A glutamate on a helix of competence protein TfoX, from Bacilli, is the landmark of this site: in the starting model, all three light-chain CDR loops of an antibody Fv converge on its side chain.

The target, possibly a single domain of the protein: MKISDMKNLGAINEEKLNSVGIKSAEELQSIGTEKAYLLVKDLVDDEACLHFLYALEGAIQDIPKKDLTDQQRTELRKLYQRAK

The starting Fv: VH: EVQLQQSGPELVQPGASVKISCKTSGYTFTSPYIHWVKQSHGKSLEWIGGIILTNGQTSYKQSFKDKATLTVDKSSSTAYMELNSLTSEDSAVYYCATLGFLYWGQGTLVTVSA VL: DILLTQSPAILSVSPGERVSFSCRASQSIDTNLHWFQQRINGSPRLLIEYASRSVSGIPSRFSGSGSGTDFTLTINSVESEDIADYYCQQSRDFPFTFGSGTKLEIK

All structures and effects on binding described here are computed by a structure prediction model, and none has been measured at the bench. Antibody residues carry HC or LC, for heavy or light chain, and are numbered sequentially along each chain. Residues without a prefix belong to TfoX.

The glutamate is E27, and it takes hydrogen bonds from LC N32, LC Y50 and LC S91. One helical turn away, S30 bonds to HC H35 and to the backbone of HC G100. Salt bridges join LC D30 to K23 and LC E49 to K35, while HC F29 rests against E34, E75 and L79. Each round mutates the best design so far, called the reference, and is judged against it.

Round 1 combines LC N32F in CDR-L1 with LC R92K in CDR-L3. By the model, the variant is far less likely to bind. The asparagine bonds to E27 and the backbone of G21, and the arginine lies against K23. Phenylalanine cannot form those bonds, a plausible cause, but the variant cannot be placed reliably and the two effects cannot be separated.

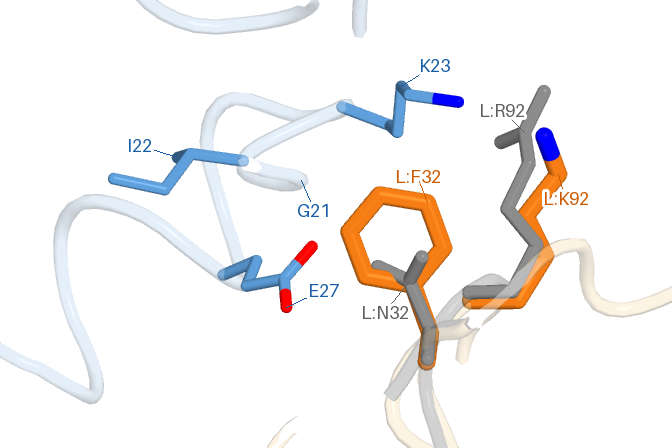
LC N32F and LC R92K overlaid on the reference pose near G21, K23 and E27, with old side chains gray, new ones orange and target residues blue. These views use one predicted model apiece and draw its polar contacts as dashes; the text goes by what most predictions agree on, which may be fewer bonds.

Round 2 makes HC Q57R in CDR-H2, which is predicted to improve binding. The glutamine only grazes Q29 and D62, whereas arginine lies against D62 and forms a salt bridge with it. A longer, positive side chain apparently suits this acidic loop residue. Elsewhere, HC F29 gains contact with K78 and HC S31 loses its backbone bond to E57. This design becomes the reference.

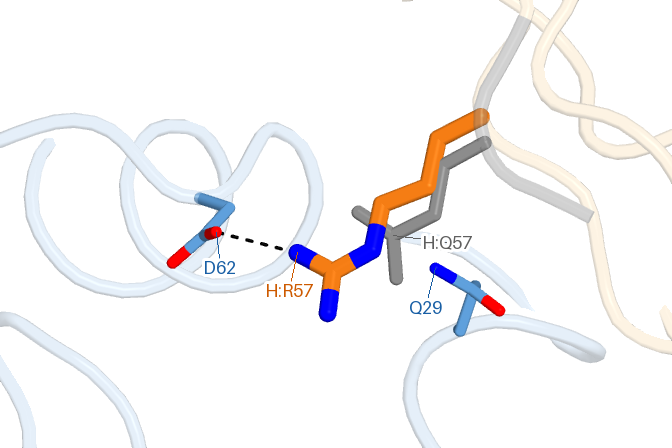
HC Q57R beside target Q29 and D62.

With LC S91R in CDR-L3, round 3 is expected to give a much weaker binder. The serine sits against E27 and hydrogen-bonds to it, while the arginine variant has no trustworthy placement. Pairing opposite charges requires space, and arginine is probably too large here.

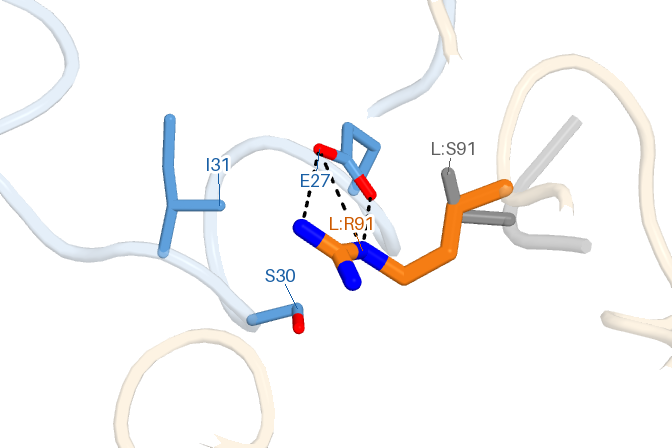
LC S91R with target E27, S30 and I31.

Round 4 tries HC G100T in CDR-H3, and the modelled interface deteriorates sharply. Glycine approaches closely enough to bond with S30, backbone to backbone. A branched side chain may hinder that approach or strain the loop, although the variant's position is too uncertain to tell.

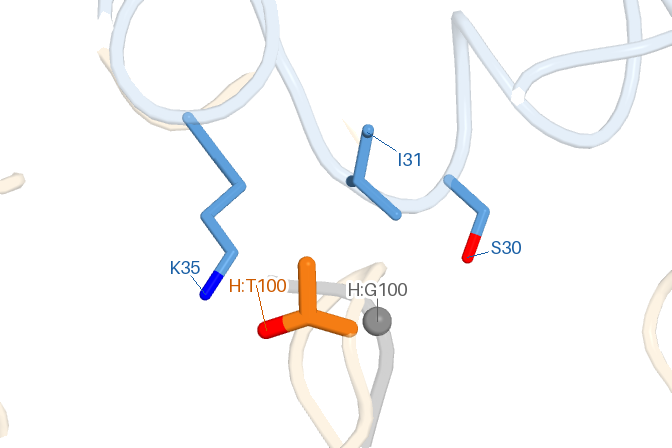
HC G100T superimposed on the reference pose, near target S30, I31 and K35.

In round 5, the framework mutation LC E49S is predicted to impair binding severely. The salt bridge to K35 disappears, and the short, neutral serine finds no lasting partner. The heavy chain also trades contacts, gaining some at E57 and S30 but losing others at T33, K78 and R82. The charge pair seems to matter even though it lies outside the CDRs.

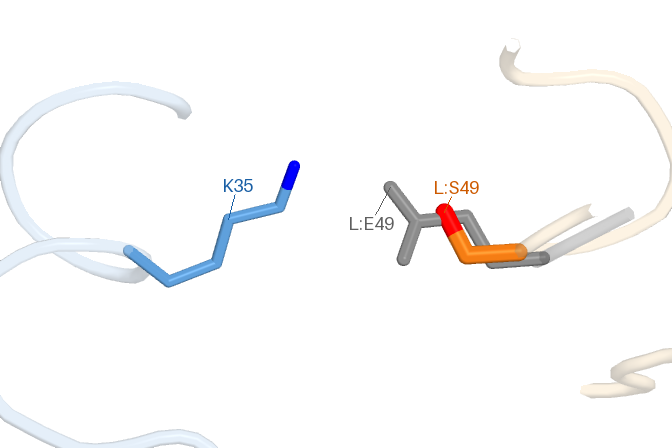
LC E49S and target K35.

Round 6 introduces LC Y50W in CDR-L2, and the modelled interface improves. Tyrosine touches G21 and E27 and bonds to the latter. Tryptophan still touches both, extends to I31, and bonds to the backbone of G21 instead. Its broader ring probably covers this partly hydrophobic patch better. LC W50 joins HC R57 in the reference.

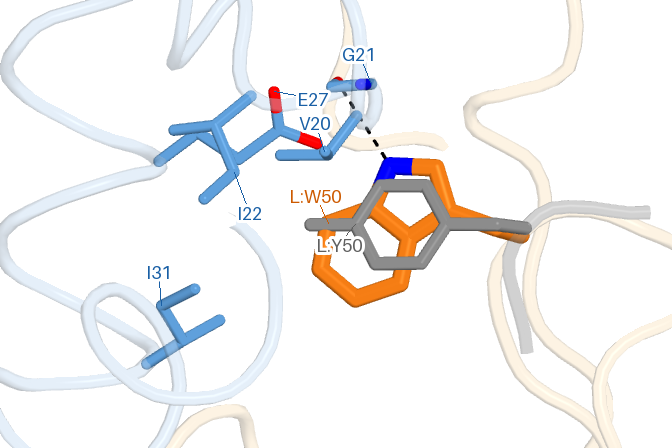
LC Y50W among target V20, G21, I22, E27 and I31.

Round 7 tests LC N32Y alone, and the model finds it far less likely to bind. No dependable pose emerges to show what replaces the asparagine's bonds to G21 and E27. With no second mutation involved, this suggests that an aromatic ring fits poorly where a compact amide links those two partners.

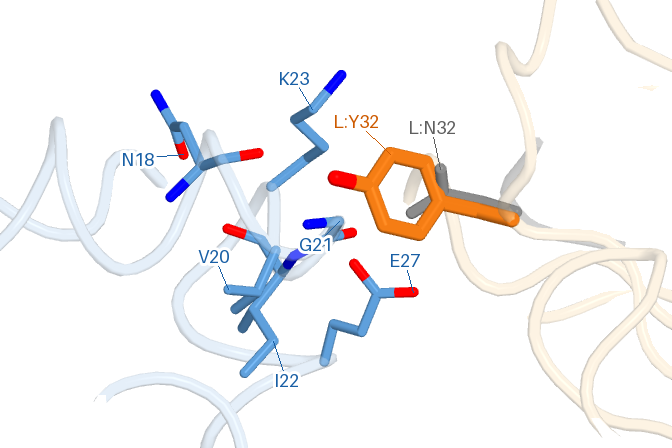
LC N32Y overlaid on the reference pose, near target G21, I22, K23 and E27.

Round 8 pairs HC L99G in CDR-H3 with the reversion LC W50Y. A much weaker binder is expected. Tyrosine gives up the G21 bond for one to E27, reversing the exchange of round 6. Leucine and glycine both merely brush S30 and I31, so contacts reveal little about HC L99G, though removing leucine could loosen the loop.

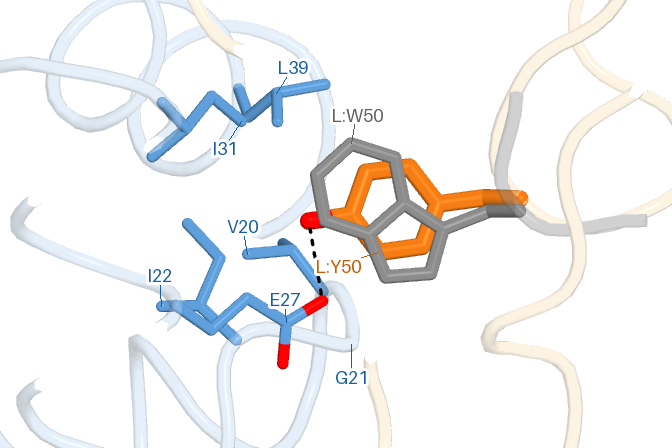
LC W50Y with target G21, E27, I31 and L39.

LC R53F, in CDR-L2, is round 9, and it is predicted to impair binding. Arginine donates a hydrogen bond to the backbone of V20. Phenylalanine has no donor in its side chain and keeps no consistent contact, which probably accounts for the loss.

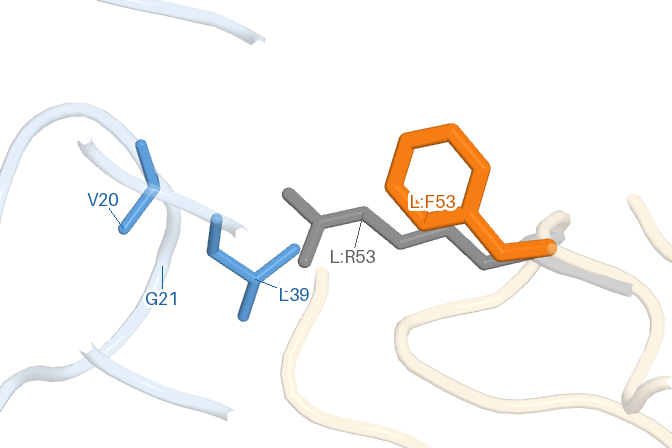
LC R53F near target V20, G21 and L39.

Round 10 makes LC N32Q together with LC F96H in CDR-L3, and the modelled interface deteriorates greatly. Glutamine lengthens the amide that reaches G21 and E27, and histidine puts a more polar ring where phenylalanine meets E26 and S30. Either could be responsible, and the model offers no reliable arrangement to inspect.

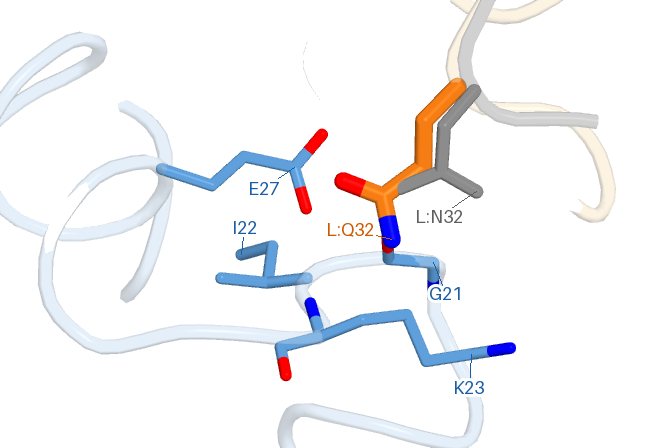
LC N32Q placed on the reference pose beside target G21, K23 and E27.

In round 11, HC G100K leaves the Fv far less likely to bind, by the model. As with threonine, the variant has no convincing placement. Two quite different side chains faring alike suggests that the close backbone contact with S30 is best served by glycine.

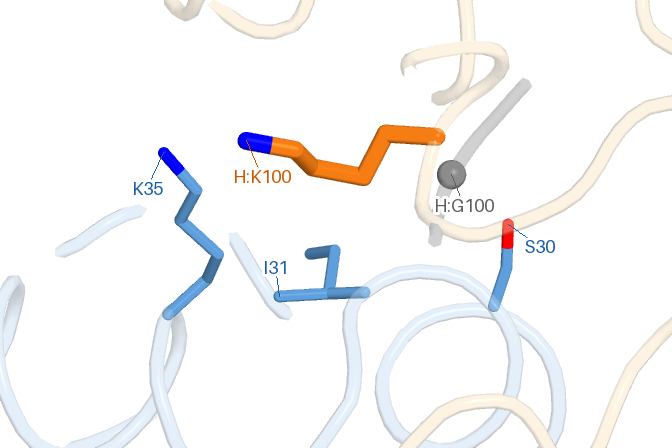
HC G100K with target S30, I31 and K35.

Round 12 combines HC N55R in CDR-H2 with LC F94L in CDR-L3, and is expected to yield a much weaker binder. Arginine preserves the bond to the Q61 backbone and adds packing there, while leucine still touches E26. Among other shifts, HC F29 leaves K78 and R82 for E75. Contacts at the mutated positions do not explain the decline, and neither mutation can be singled out.

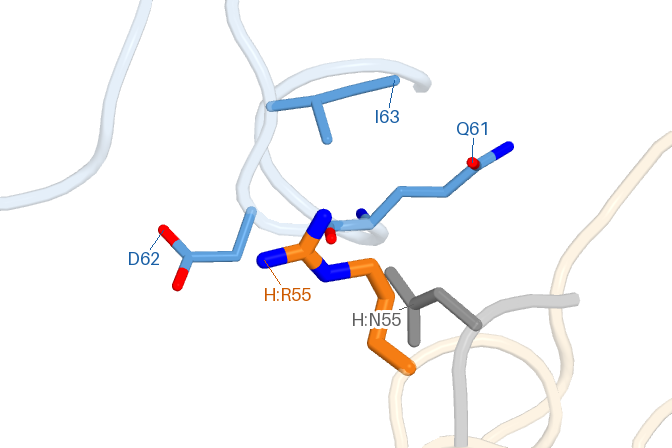
HC N55R beside target Q61, D62 and I63.

Round 13 brings LC R53Y and LC R92Q, which together are predicted to impair binding heavily. In the reference, LC R53 bonds to the V20 backbone and LC R92 lies against the similarly charged K23. The variant's contacts cannot be assigned with confidence. Round 9 makes the loss of LC R53 a suspect, but does not clear the other mutation.

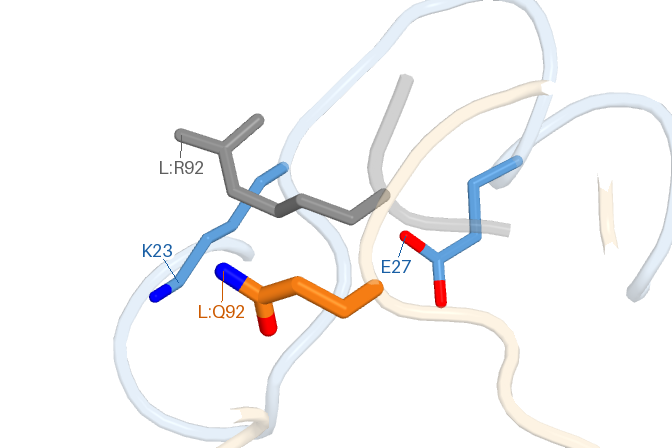
LC R92Q with target K23 and E27.

Round 14 joins LC D30E in CDR-L1 to LC R92W, and the modelled interface deteriorates markedly. Glutamate maintains the salt bridge to K23, and tryptophan lies against that lysine without arginine's like charge. These contacts look harmless and leave the outcome unexplained. Removing an apparent repulsion does not guarantee a better design.

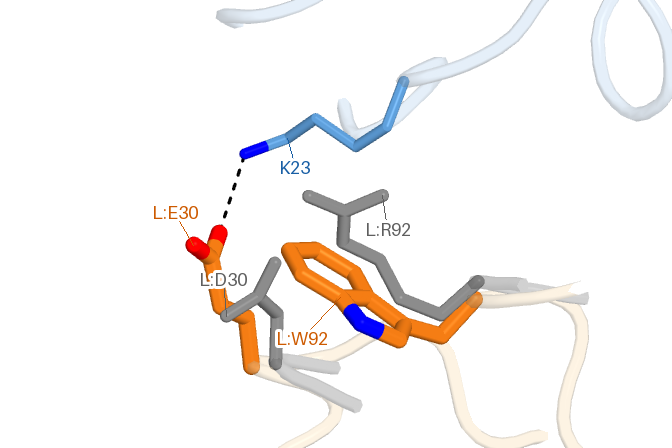
LC D30E and LC R92W around target K23.

Round 15 makes HC F29Y in CDR-H1 and HC T54I in CDR-H2. The result is expected to be a stronger binder. Tyrosine keeps the ring against E34, K78 and L79, and replaces packing against R82 with a hydrogen bond. Isoleucine makes the opposite trade at Q61, exchanging threonine's hydrogen bond for packing. The new hydroxyl, the added hydrophobic surface or both may help, and the mutations enter the reference together.

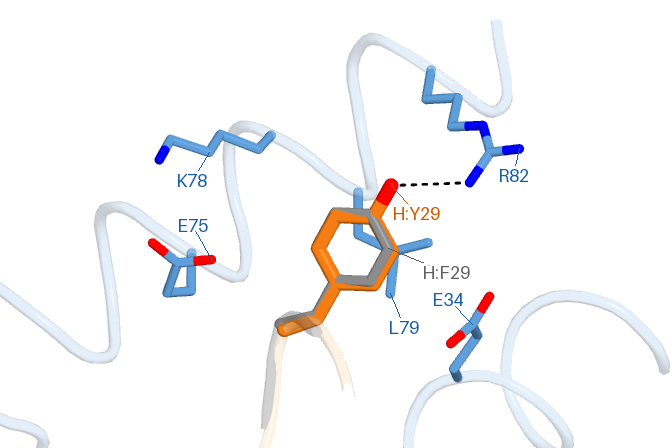
HC F29Y among target E34, E75, K78, L79 and R82.

In round 16, LC S91T leaves predicted binding essentially unchanged. Like serine, threonine touches E27 and bonds to it, so an extra methyl group seems tolerable when the hydroxyl remains. The charge of LC R92 is no longer close to K23, with no evident net benefit. The reference keeps serine.

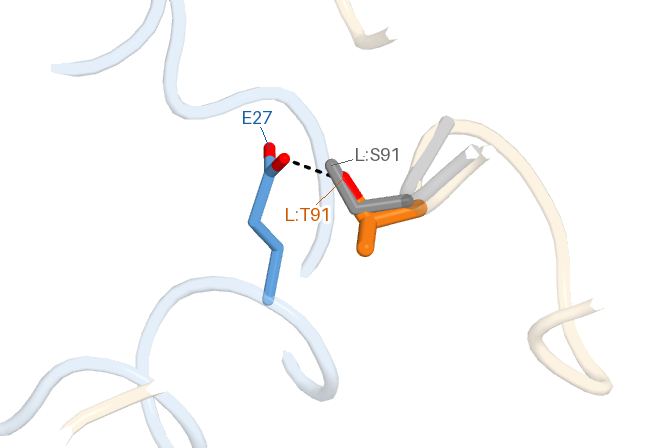
LC S91T beside target E27.

Round 17 couples HC G100Q with LC N32H, and the model rates the pair far less likely to bind. Glutamine retains backbone bonding to S30 and adds contact with I31. Histidine bonds to E27 and touches K23 but loses G21, and the bonds from LC W50 to G21 and LC R53 to V20 vanish too. Losing hold of that stretch of backbone may be the cost, though neither mutation is isolated here.

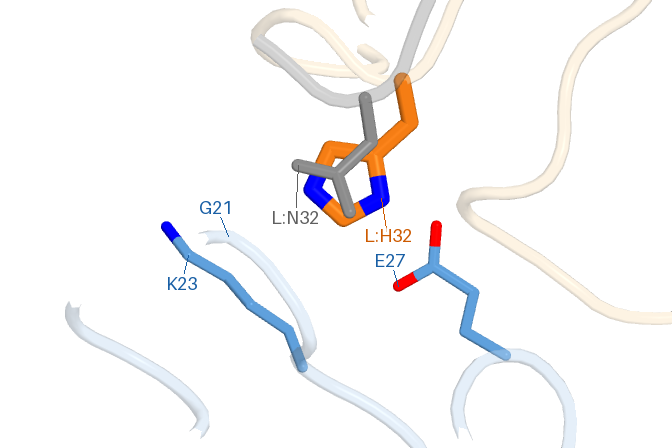
LC N32H with target G21, K23 and E27.

Round 18 tries LC S91F, which is predicted to impair binding greatly. The ring still touches E27 but cannot hydrogen-bond to it, and a new contact between HC T30 and T33 does not compensate. Taken with arginine and threonine, this points to a need for a small side chain bearing a hydroxyl.

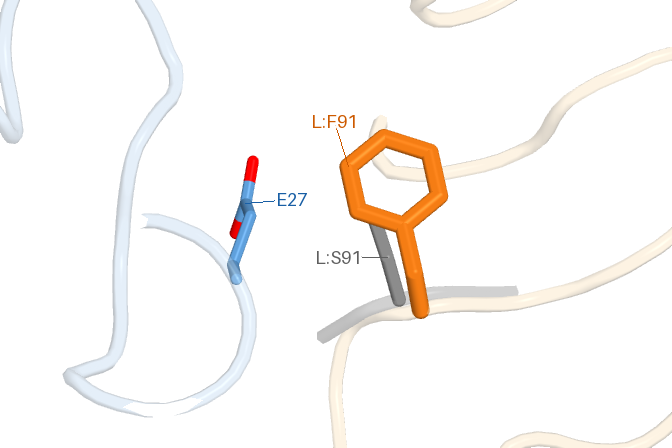
LC S91F beside target E27.

The best design overall is the reference from round 15, carrying HC F29Y, HC T54I, HC Q57R and LC Y50W. Its interface is modelled with confidence, and it is expected to be a far stronger binder than the starting Fv.

Its sequence: VH: EVQLQQSGPELVQPGASVKISCKTSGYTYTSPYIHWVKQSHGKSLEWIGGIILINGRTSYKQSFKDKATLTVDKSSSTAYMELNSLTSEDSAVYYCATLGFLYWGQGTLVTVSA VL: DILLTQSPAILSVSPGERVSFSCRASQSIDTNLHWFQQRINGSPRLLIEWASRSVSGIPSRFSGSGSGTDFTLTINSVESEDIADYYCQQSRDFPFTFGSGTKLEIK

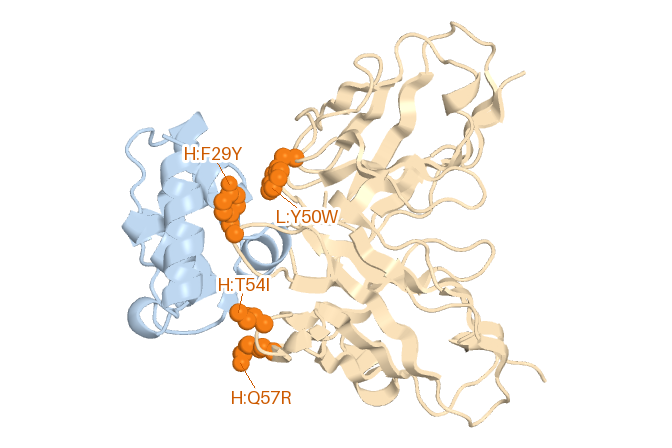
The whole final complex, with TfoX pale blue, the Fv pale orange and side chains that differ from the start as orange spheres.

Against this target, the predictions favor small residues at the centre of the interface. E27 is best met by asparagine at LC 32, which also reaches the G21 backbone, and by serine or threonine at LC 91. S30 is best approached by glycine at HC 100, with HC H35 bonding alongside.

Around that centre, they favor larger side chains with matching partners: tryptophan at LC 50 over G21, E27 and I31, arginine at LC 53 for the V20 backbone, glutamate at LC 49 for K35, and arginine at HC 57 for D62. Tyrosine at HC 29, reaching R82, and isoleucine at HC 54, against Q61, are supported as a pair.

The predictions argue against enlarging LC N32 or HC G100, putting bulk at LC 91, or removing the polar contacts of LC E49 and LC R53. Keeping HC N55, HC L99, LC D30, LC R92, LC F94 and LC F96 is the cautious choice, though the evidence is weaker because each is changed only alongside another mutation.